# Mutating a nanobody against NusA

The starting design is a 115-residue nanobody that sits across the strands, loops and neighbouring helices of its target, the probable transcription termination protein NusA from Candidatus Thermoplasmatota. Nothing here is measured in a lab: every structure and outcome is a computational prediction.

The target sequence: MADIRFNEETLRYVSLFQRVTRSTVKDCLDTPEGIIFVVSQGEGGKAIGRGGKNVSRLKDTLNKDVHVIEYSPIPEQFLRNIFRSYKIKSVEIEKMEKGMHATVSVDAVQKGMAIGRDARNLRIAQELMSRHHKIDSVSIA

The starting nanobody: QVQLVESGGALVQPGGSLRLSCAASGFTLKYYLSRWYRQAPGKEREWVAGMFPLKDSASYEDSVKGRFTISRDDARNTVYLQMNSLKPEDTAVYYCNVRLSRDYWGQGTQVTVSS

Co-folded model of the target and the binder:
Amino acid sequence: MADIRFNEETLRYVSLFQRVTRSTVKDCLDTPEGIIFVVSQGEGGKAIGRGGKNVSRLKDTLNKDVHVIEYSPIPEQFLRNIFRSYKIKSVEIEKMEKGMHATVSVDAVQKGMAIGRDARNLRIAQELMSRHHKIDSVSIA
Amino acid sequence: QVQLVESGGALVQPGGSLRLSCAASGFTLKYYLSRWYRQAPGKEREWVAGMFPLKDSASYEDSVKGRFTISRDDARNTVYLQMNSLKPEDTAVYYCNVRLSRDYWGQGTQVTVSS
């Protein structure tokens, strides 16, 4: 919990999020599509709140979309949490000659949405997996 | 249909250079792990170089580091292997590989380094 550094702007988001949700933030990414908060394992439901009330309050206060991802110490489960909006068929993580690679398989019709416009979802997943699990790359199949 | 087509293999003298190309169709190459392998006569296929999705960063087998460069042209949906300072031990069939849900391979292109 003490090993993630936040810049000044991100510190403001994290402080507000933790006050509103009473959840511990492990990471925070400010993106054009909204602010992503990674919360401690087991705190996803608390962070969202009943009926999404905490997320709605944060969205109104920050005037930005808010996304909650639950941390997992298990890399496969963290990838499932990152892509929970999609129908995941499998997650495979393997050692390559230089580094670790993860493949997230989804239904073919969802592949484009899972990758996201300009690969934004894929880039976010790669950043989070690199920061939290030392996985060097991610692809959607 | 996923297809990988390699080209650029040739006979070249030691110290020479070649650029191999692998044109991909049926998918967007930059979203996937791209690799070059090679197989010399009587030997097992060995990894040469790799390039991570969406990144310019690349990795190399120790014996080619500093001589070979993997790169990707997103507009042409093509991955390259620039091979400089070629040695006779670089003689092999070179294969392009891309990892989707499984590995896909090109047909291979022959590189021969001989005086």

Numbering runs sequentially along each chain, not by an antibody scheme. In the binder's CDR1, Y31 rests against target I115, A119 and L122, Y32 lies along the strand holding S139 and I140, and L33 meets M96 and H101. CDR2 reaches target D136, S137 and the helical face around L122. Framework W47 leans on target E97 and K98, and R99 in CDR3 pairs with target E94.

Each round mutates the best design so far, called the parent sequence, and is compared with it.

## Round 1: L54W and L100F

Binder L54 nestles against target A119, L122 and R123, while L100 in CDR3 only grazes T103 and A141. Do L54W and L100F do anything to predicted binding?

Yes, they weaken it greatly, and the parent sequence stays. The variant has no reliable placement on the target. Tryptophan may be too bulky for the leucine's spot, though L100F could also be responsible.

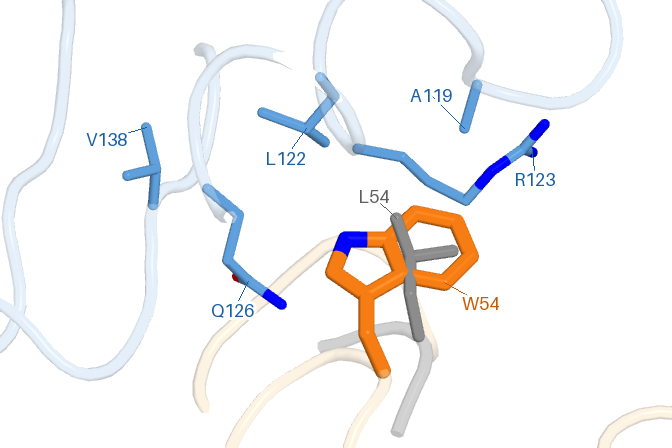
L54W beside target A119, L122, R123 and Q126, with the old side chain in gray, the new one in orange and target residues in blue. The close-ups each come from a single predicted structure, whose polar contacts are dashed; only those that persist from model to model count as bonds in the text.

## Round 2: Y32R and R99T

Binder Y32 lies against target S139 and hydrogen-bonds to the I140 backbone, and R99 forms a salt bridge with E94. Are Y32R and R99T predicted to weaken binding?

Yes, severely, so both are dropped. No convincing complex emerges. Threonine cannot make a salt bridge and arginine replaces a flat ring with a flexible, charged chain, so either change might unseat the binder.

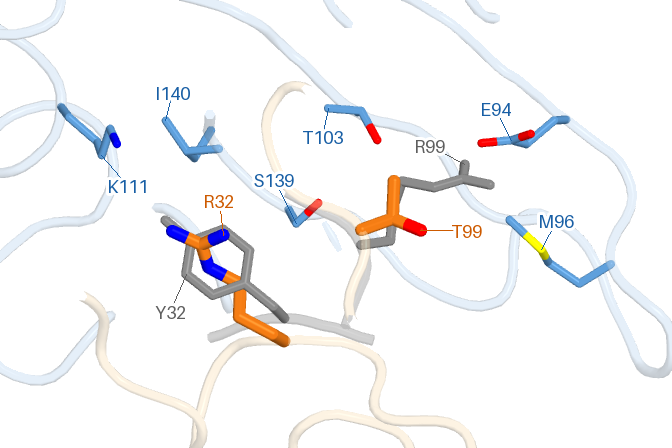
Y32R and R99T laid onto the parent's pose, near target E94, K111, S139 and I140.

## Round 3: Y32Q and R35A

Y32Q again replaces the tyrosine beside target S139 and I140, and R35A trims a CDR1 arginine that just brushes target M96. How does this variant's modelled binding compare with the parent's?

It is far weaker, and the parent sequence stands. The binder's position is again uncertain. Both losses of Y32 go badly, which suggests the ring matters, but each comes with a second mutation.

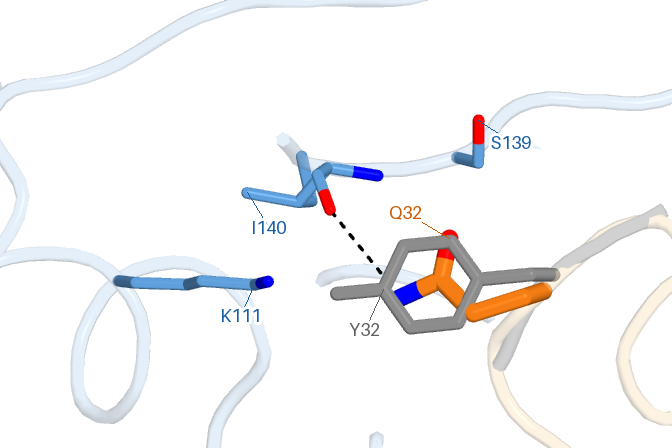
Y32Q near target K111, S139 and I140.

## Round 4: F52L and L54I

In CDR2, F52 covers target D136 and S137, and L54 sits against A119, L122 and R123. Would the F52L and L54I variant be expected to bind less well?

Yes, less well, and it is set aside. It yields no trustworthy pose to inspect. Both mutations keep a hydrophobic side chain, so shape may count here as well as greasiness.

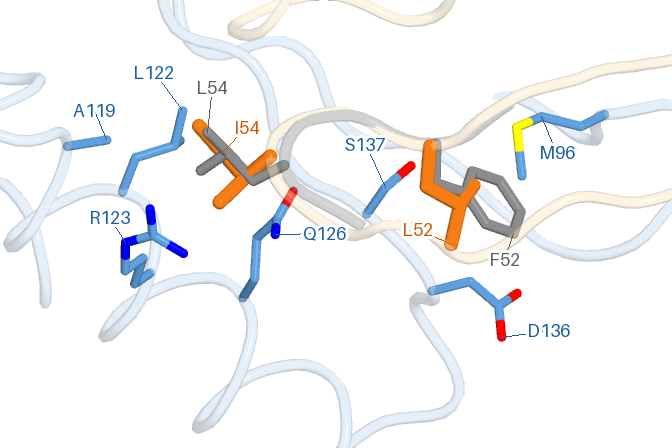
F52L and L54I with target A119, L122, R123, D136 and S137.

## Round 5: S59K

Binder S59, in CDR2, touches target K98. Does S59K do anything to computed binding?

Not really, it is about neutral, so serine stays. The new lysine still touches K98, and binder Y31 gains a backbone hydrogen bond to target S139. Two lysines might be expected to repel, but their flexible chains can probably keep the charges apart.

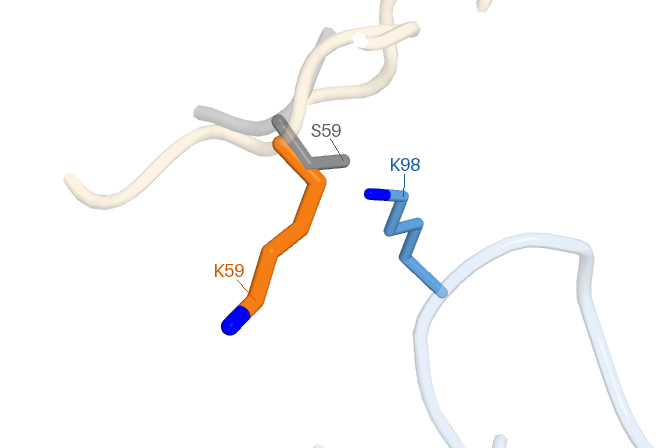
S59K next to target K98.

## Round 6: L33M

Binder L33 fits against target M96 and H101. Does L33M weaken predicted binding?

Yes, it does, and leucine is retained. The variant no longer settles into a dependable pose. Since this mutation comes alone, it suggests that the site prefers leucine's particular branched shape to a longer, floppier chain.

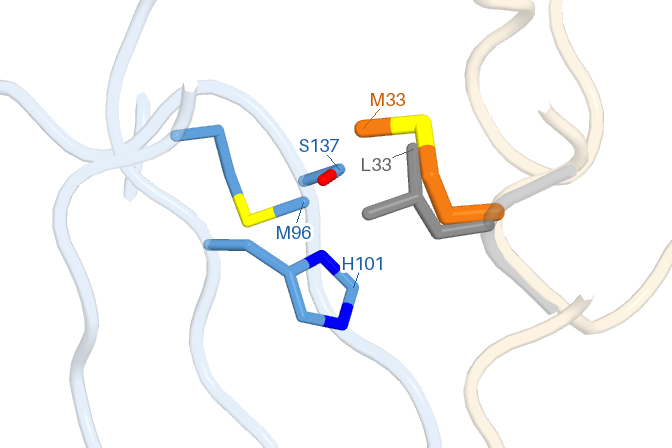
L33M with target M96, H101 and S137.

## Round 7: K30R and R99K

Binder K30, in CDR1, has no steady contact with the target, while R99 pairs with target E94. How is the K30R and R99K variant predicted to bind relative to the parent?

Much more tightly, and it becomes the parent sequence. K99 forms salt bridges with both E92 and E94. Elsewhere, binder F52 picks up target M96 and framework D62 pairs with K98, while Y31 loses touch with L122.

R30 ends up near target R123, a like charge that seems unlikely to help. Lysine's fit between the glutamates is the more plausible explanation, although neither mutation is tried alone.

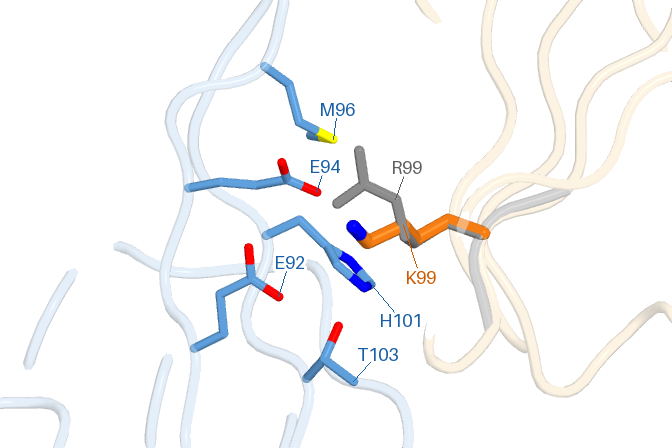
R99K with target E92, E94, H101 and T103.

## Round 8: Y31P

Binder Y31 now rests on target I115 and A119. Would Y31P be expected to bind less well than the parent?

Yes, far less well, and it is discarded. No clear binding pose remains. Proline offers little reach toward I115 and constrains the backbone, which may distort CDR1 right beside Y32 and L33.

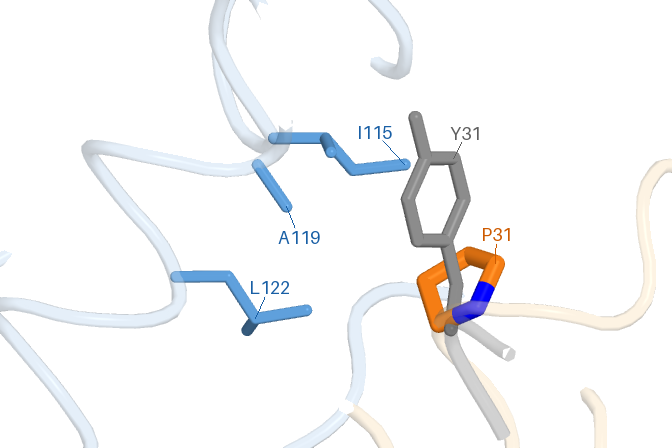
Y31P facing target I115, A119 and L122.

## Round 9: P53Y and L54R

Binder P53 touches target S137 and hydrogen-bonds through its backbone to Q126, while L54 occupies the A119, L122 and R123 patch. Do P53Y and L54R change modelled binding at all?

Yes, they weaken it sharply, and neither is kept. The variant cannot be placed with confidence. Losing proline may loosen CDR2, and arginine would bring positive charge to a largely hydrophobic patch beside R123.

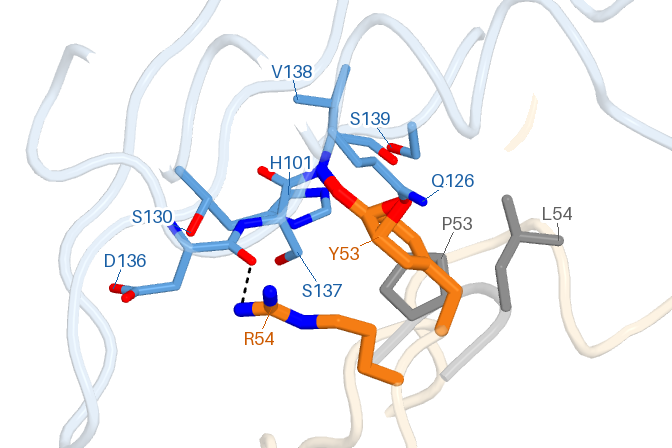
P53Y and L54R near target H101, Q126, D136 and S137.

## Round 10: K99E

Binder K99 bridges to target E92 and E94. Is K99E predicted to weaken binding?

Yes, drastically, so lysine stays. The complex loses its well-defined pose, probably because attraction to the glutamates turns into repulsion. This lone mutation is the clearest evidence that position 99 favors a positive charge, and it fits the poor showing of the variant carrying R99T.

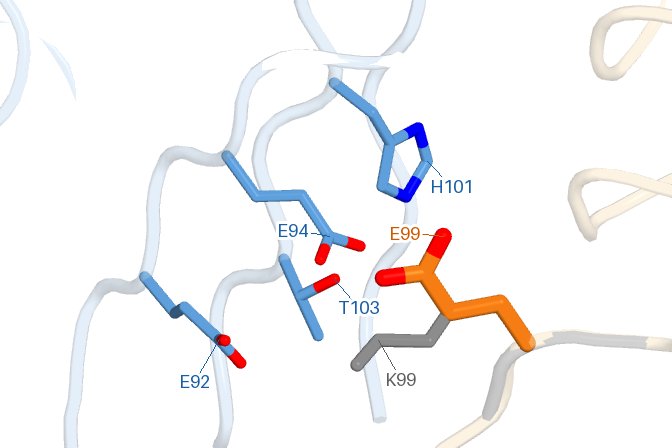
K99E laid onto the parent's pose, near target E92, E94, H101 and T103.

## Round 11: Y31L and S101D

Binder Y31 contacts target I115 and A119, and S101 in CDR3 only skims A141. How does the computed binding of the Y31L and S101D variant compare with the parent's?

It is tighter, and both mutations join the parent sequence. L31 keeps I115 but gives up A119, and D101 remains at the fringe near A141. Leucine is a natural hydrophobic partner for isoleucine, but the contacts do not explain the gain or show which mutation supplies it.

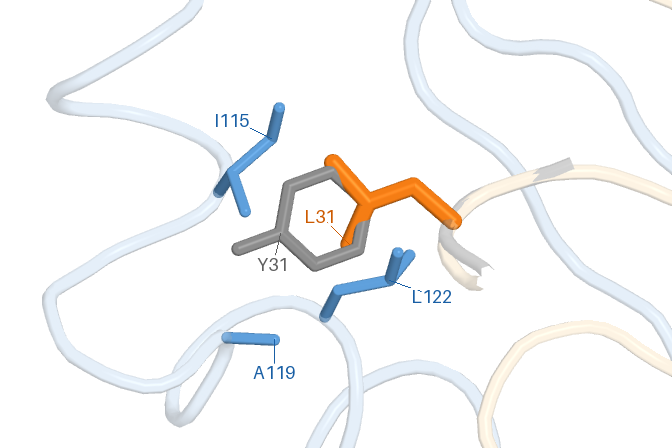
Y31L with target I115, A119 and L122.

## Round 12: L33F and L54V

Binder L33 sits on target M96 and H101, and L54 on A119, L122 and R123. Would L33F and L54V leave the nanobody binding less well in the prediction?

Yes, much less well, and both leucines stay. F33 holds M96 but loses H101, and binder F52 also loses M96. V54 still reaches the same neighbours as leucine. The larger ring may disturb the fit around M96, or the shorter valine may fill its patch poorly.

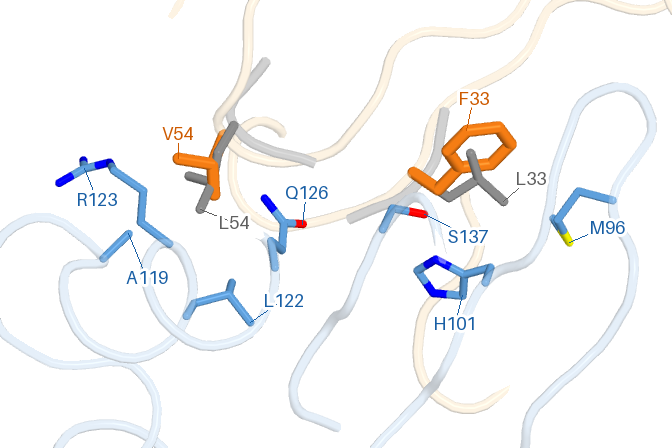
L33F and L54V with target M96, H101, A119, L122 and R123.

## Round 13: F52P

Binder F52 spreads over target M96, D136 and S137. Does F52P do anything to predicted binding?

Yes, it strengthens it, and proline enters the parent sequence. P52 touches only S137, so broader contact is not the explanation. Next to P53, it may stiffen CDR2 in a shape that suits the target, something the leucine tried earlier would not do.

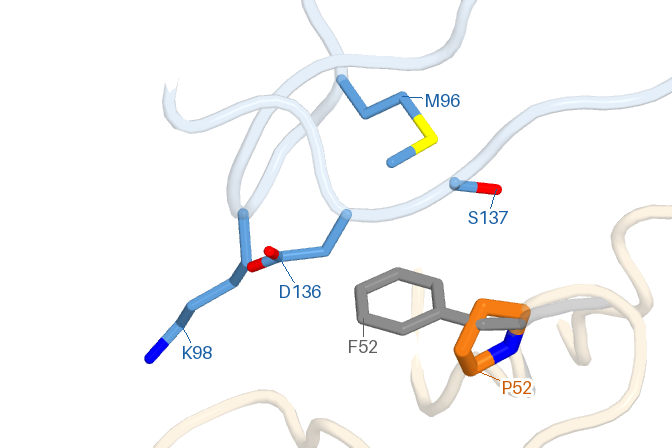
F52P with target M96, K98, D136 and S137.

## Round 14: K55Y and S59D

Binder K55 leans on target Q126 and hydrogen-bonds to the D136 backbone, while S59 touches K98. Are K55Y and S59D expected to weaken binding?

Yes, they are, so the parent sequence is unchanged. Y55 keeps Q126 but loses the hydrogen bond. D59 touches K98 without forming a salt bridge, despite their opposite charges. Given that position 59 tolerates lysine, the lost bond is the likelier cause, though not a proven one.

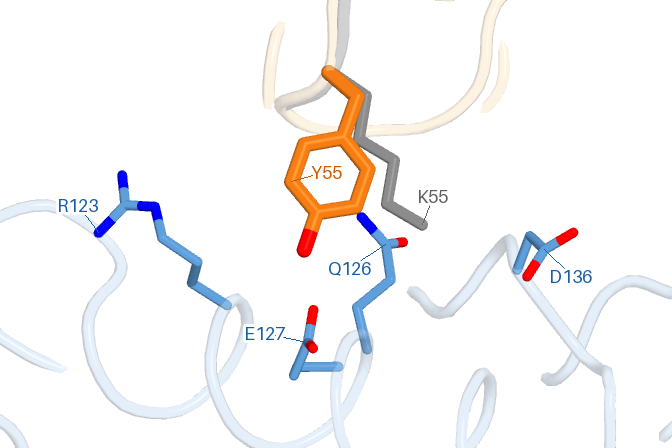
K55Y near target R123, Q126, E127 and D136.

## Round 15: L33V and L54I

L33V shortens the leucine facing target M96 and H101, and L54I reshapes the one against A119, L122 and R123. How does modelled binding compare with the parent's?

It is far weaker, and neither mutation is carried forward. V33 keeps its partners, but I54 loses A119, and the salt bridge from binder D62 to target K98 disappears. Both replacements branch closer to the backbone than leucine, which may alter how the whole nanobody seats.

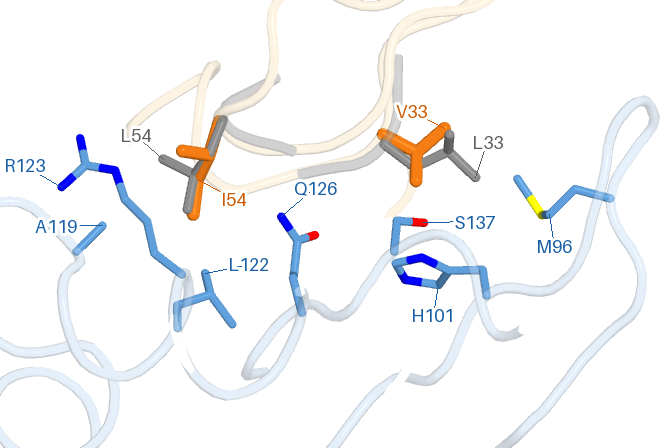
L33V and L54I with target M96, H101, A119, L122 and R123.

## Round 16: L31V and P52T

Binder L31 rests on target I115, and P52 on S137. Would the L31V and P52T variant be predicted to bind less well?

Yes, less well, so the parent sequence holds. V31 reaches L122 as well as I115, and T52 keeps S137. However, hydrogen bonds from binder Y32 to target K111 and from K55 to the D136 backbone are lost. Either mutation may shift its loop enough to displace these neighbours.

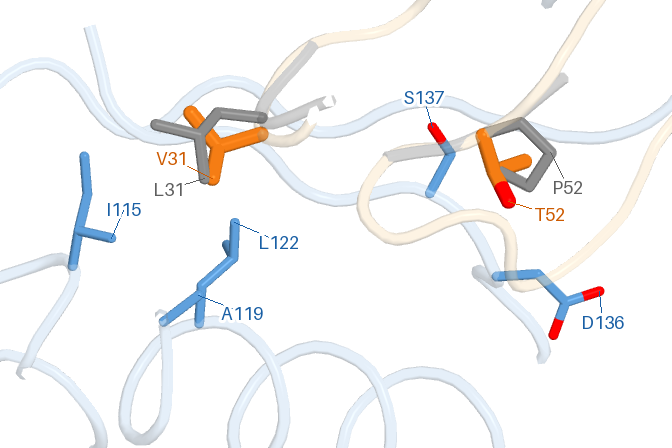
L31V and P52T with target I115, A119, L122, D136 and S137.

## What this target wants

The best design is the one from round 13, carrying K30R, Y31L, F52P, R99K and S101D. It has a confidently modelled interface and is predicted to bind far better than the start.

The final nanobody: QVQLVESGGALVQPGGSLRLSCAASGFTLRLYLSRWYRQAPGKEREWVAGMPPLKDSASYEDSVKGRFTISRDDARNTVYLQMNSLKPEDTAVYYCNVKLDRDYWGQGTQVTVSS

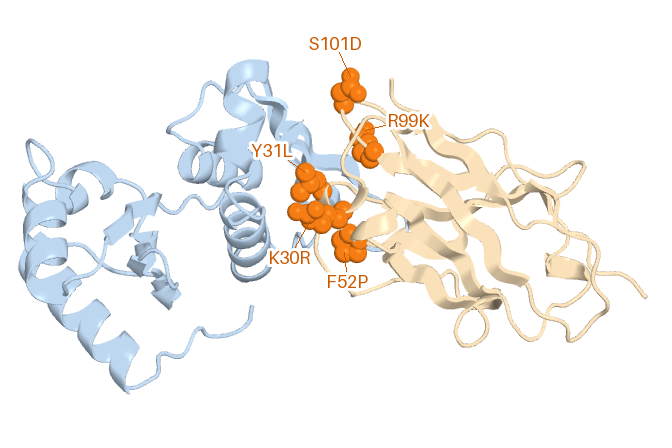
The whole final complex, with the target in pale blue, the binder in pale orange and side chains that differ from the start as orange spheres.

The predictions favor a positive charge at binder position 99, facing target E94, with lysine in the best design. They favor leucine at 33, against M96 and H101, and at 54, against A119, L122 and R123. Every variant replacing either leucine fares worse, although L54 is never changed alone.

In CDR1, they also favor a hydrophobic side chain that reaches target I115 from position 31, and tyrosine at 32 for its hydrogen bonds to K111 and the I140 backbone. In CDR2, they favor prolines at 52 and 53 over S137, and lysine at 55 bonding to the D136 backbone. Framework Y37, W47 and D62 hold the target's E97 and K98 loop, though they go untested, and nearby position 59 accepts serine or lysine.

The predictions argue most directly against a negative charge at 99, proline at 31 and methionine at 33. They also discourage reshaping the leucines at 33 and 54, even with swaps that look conservative.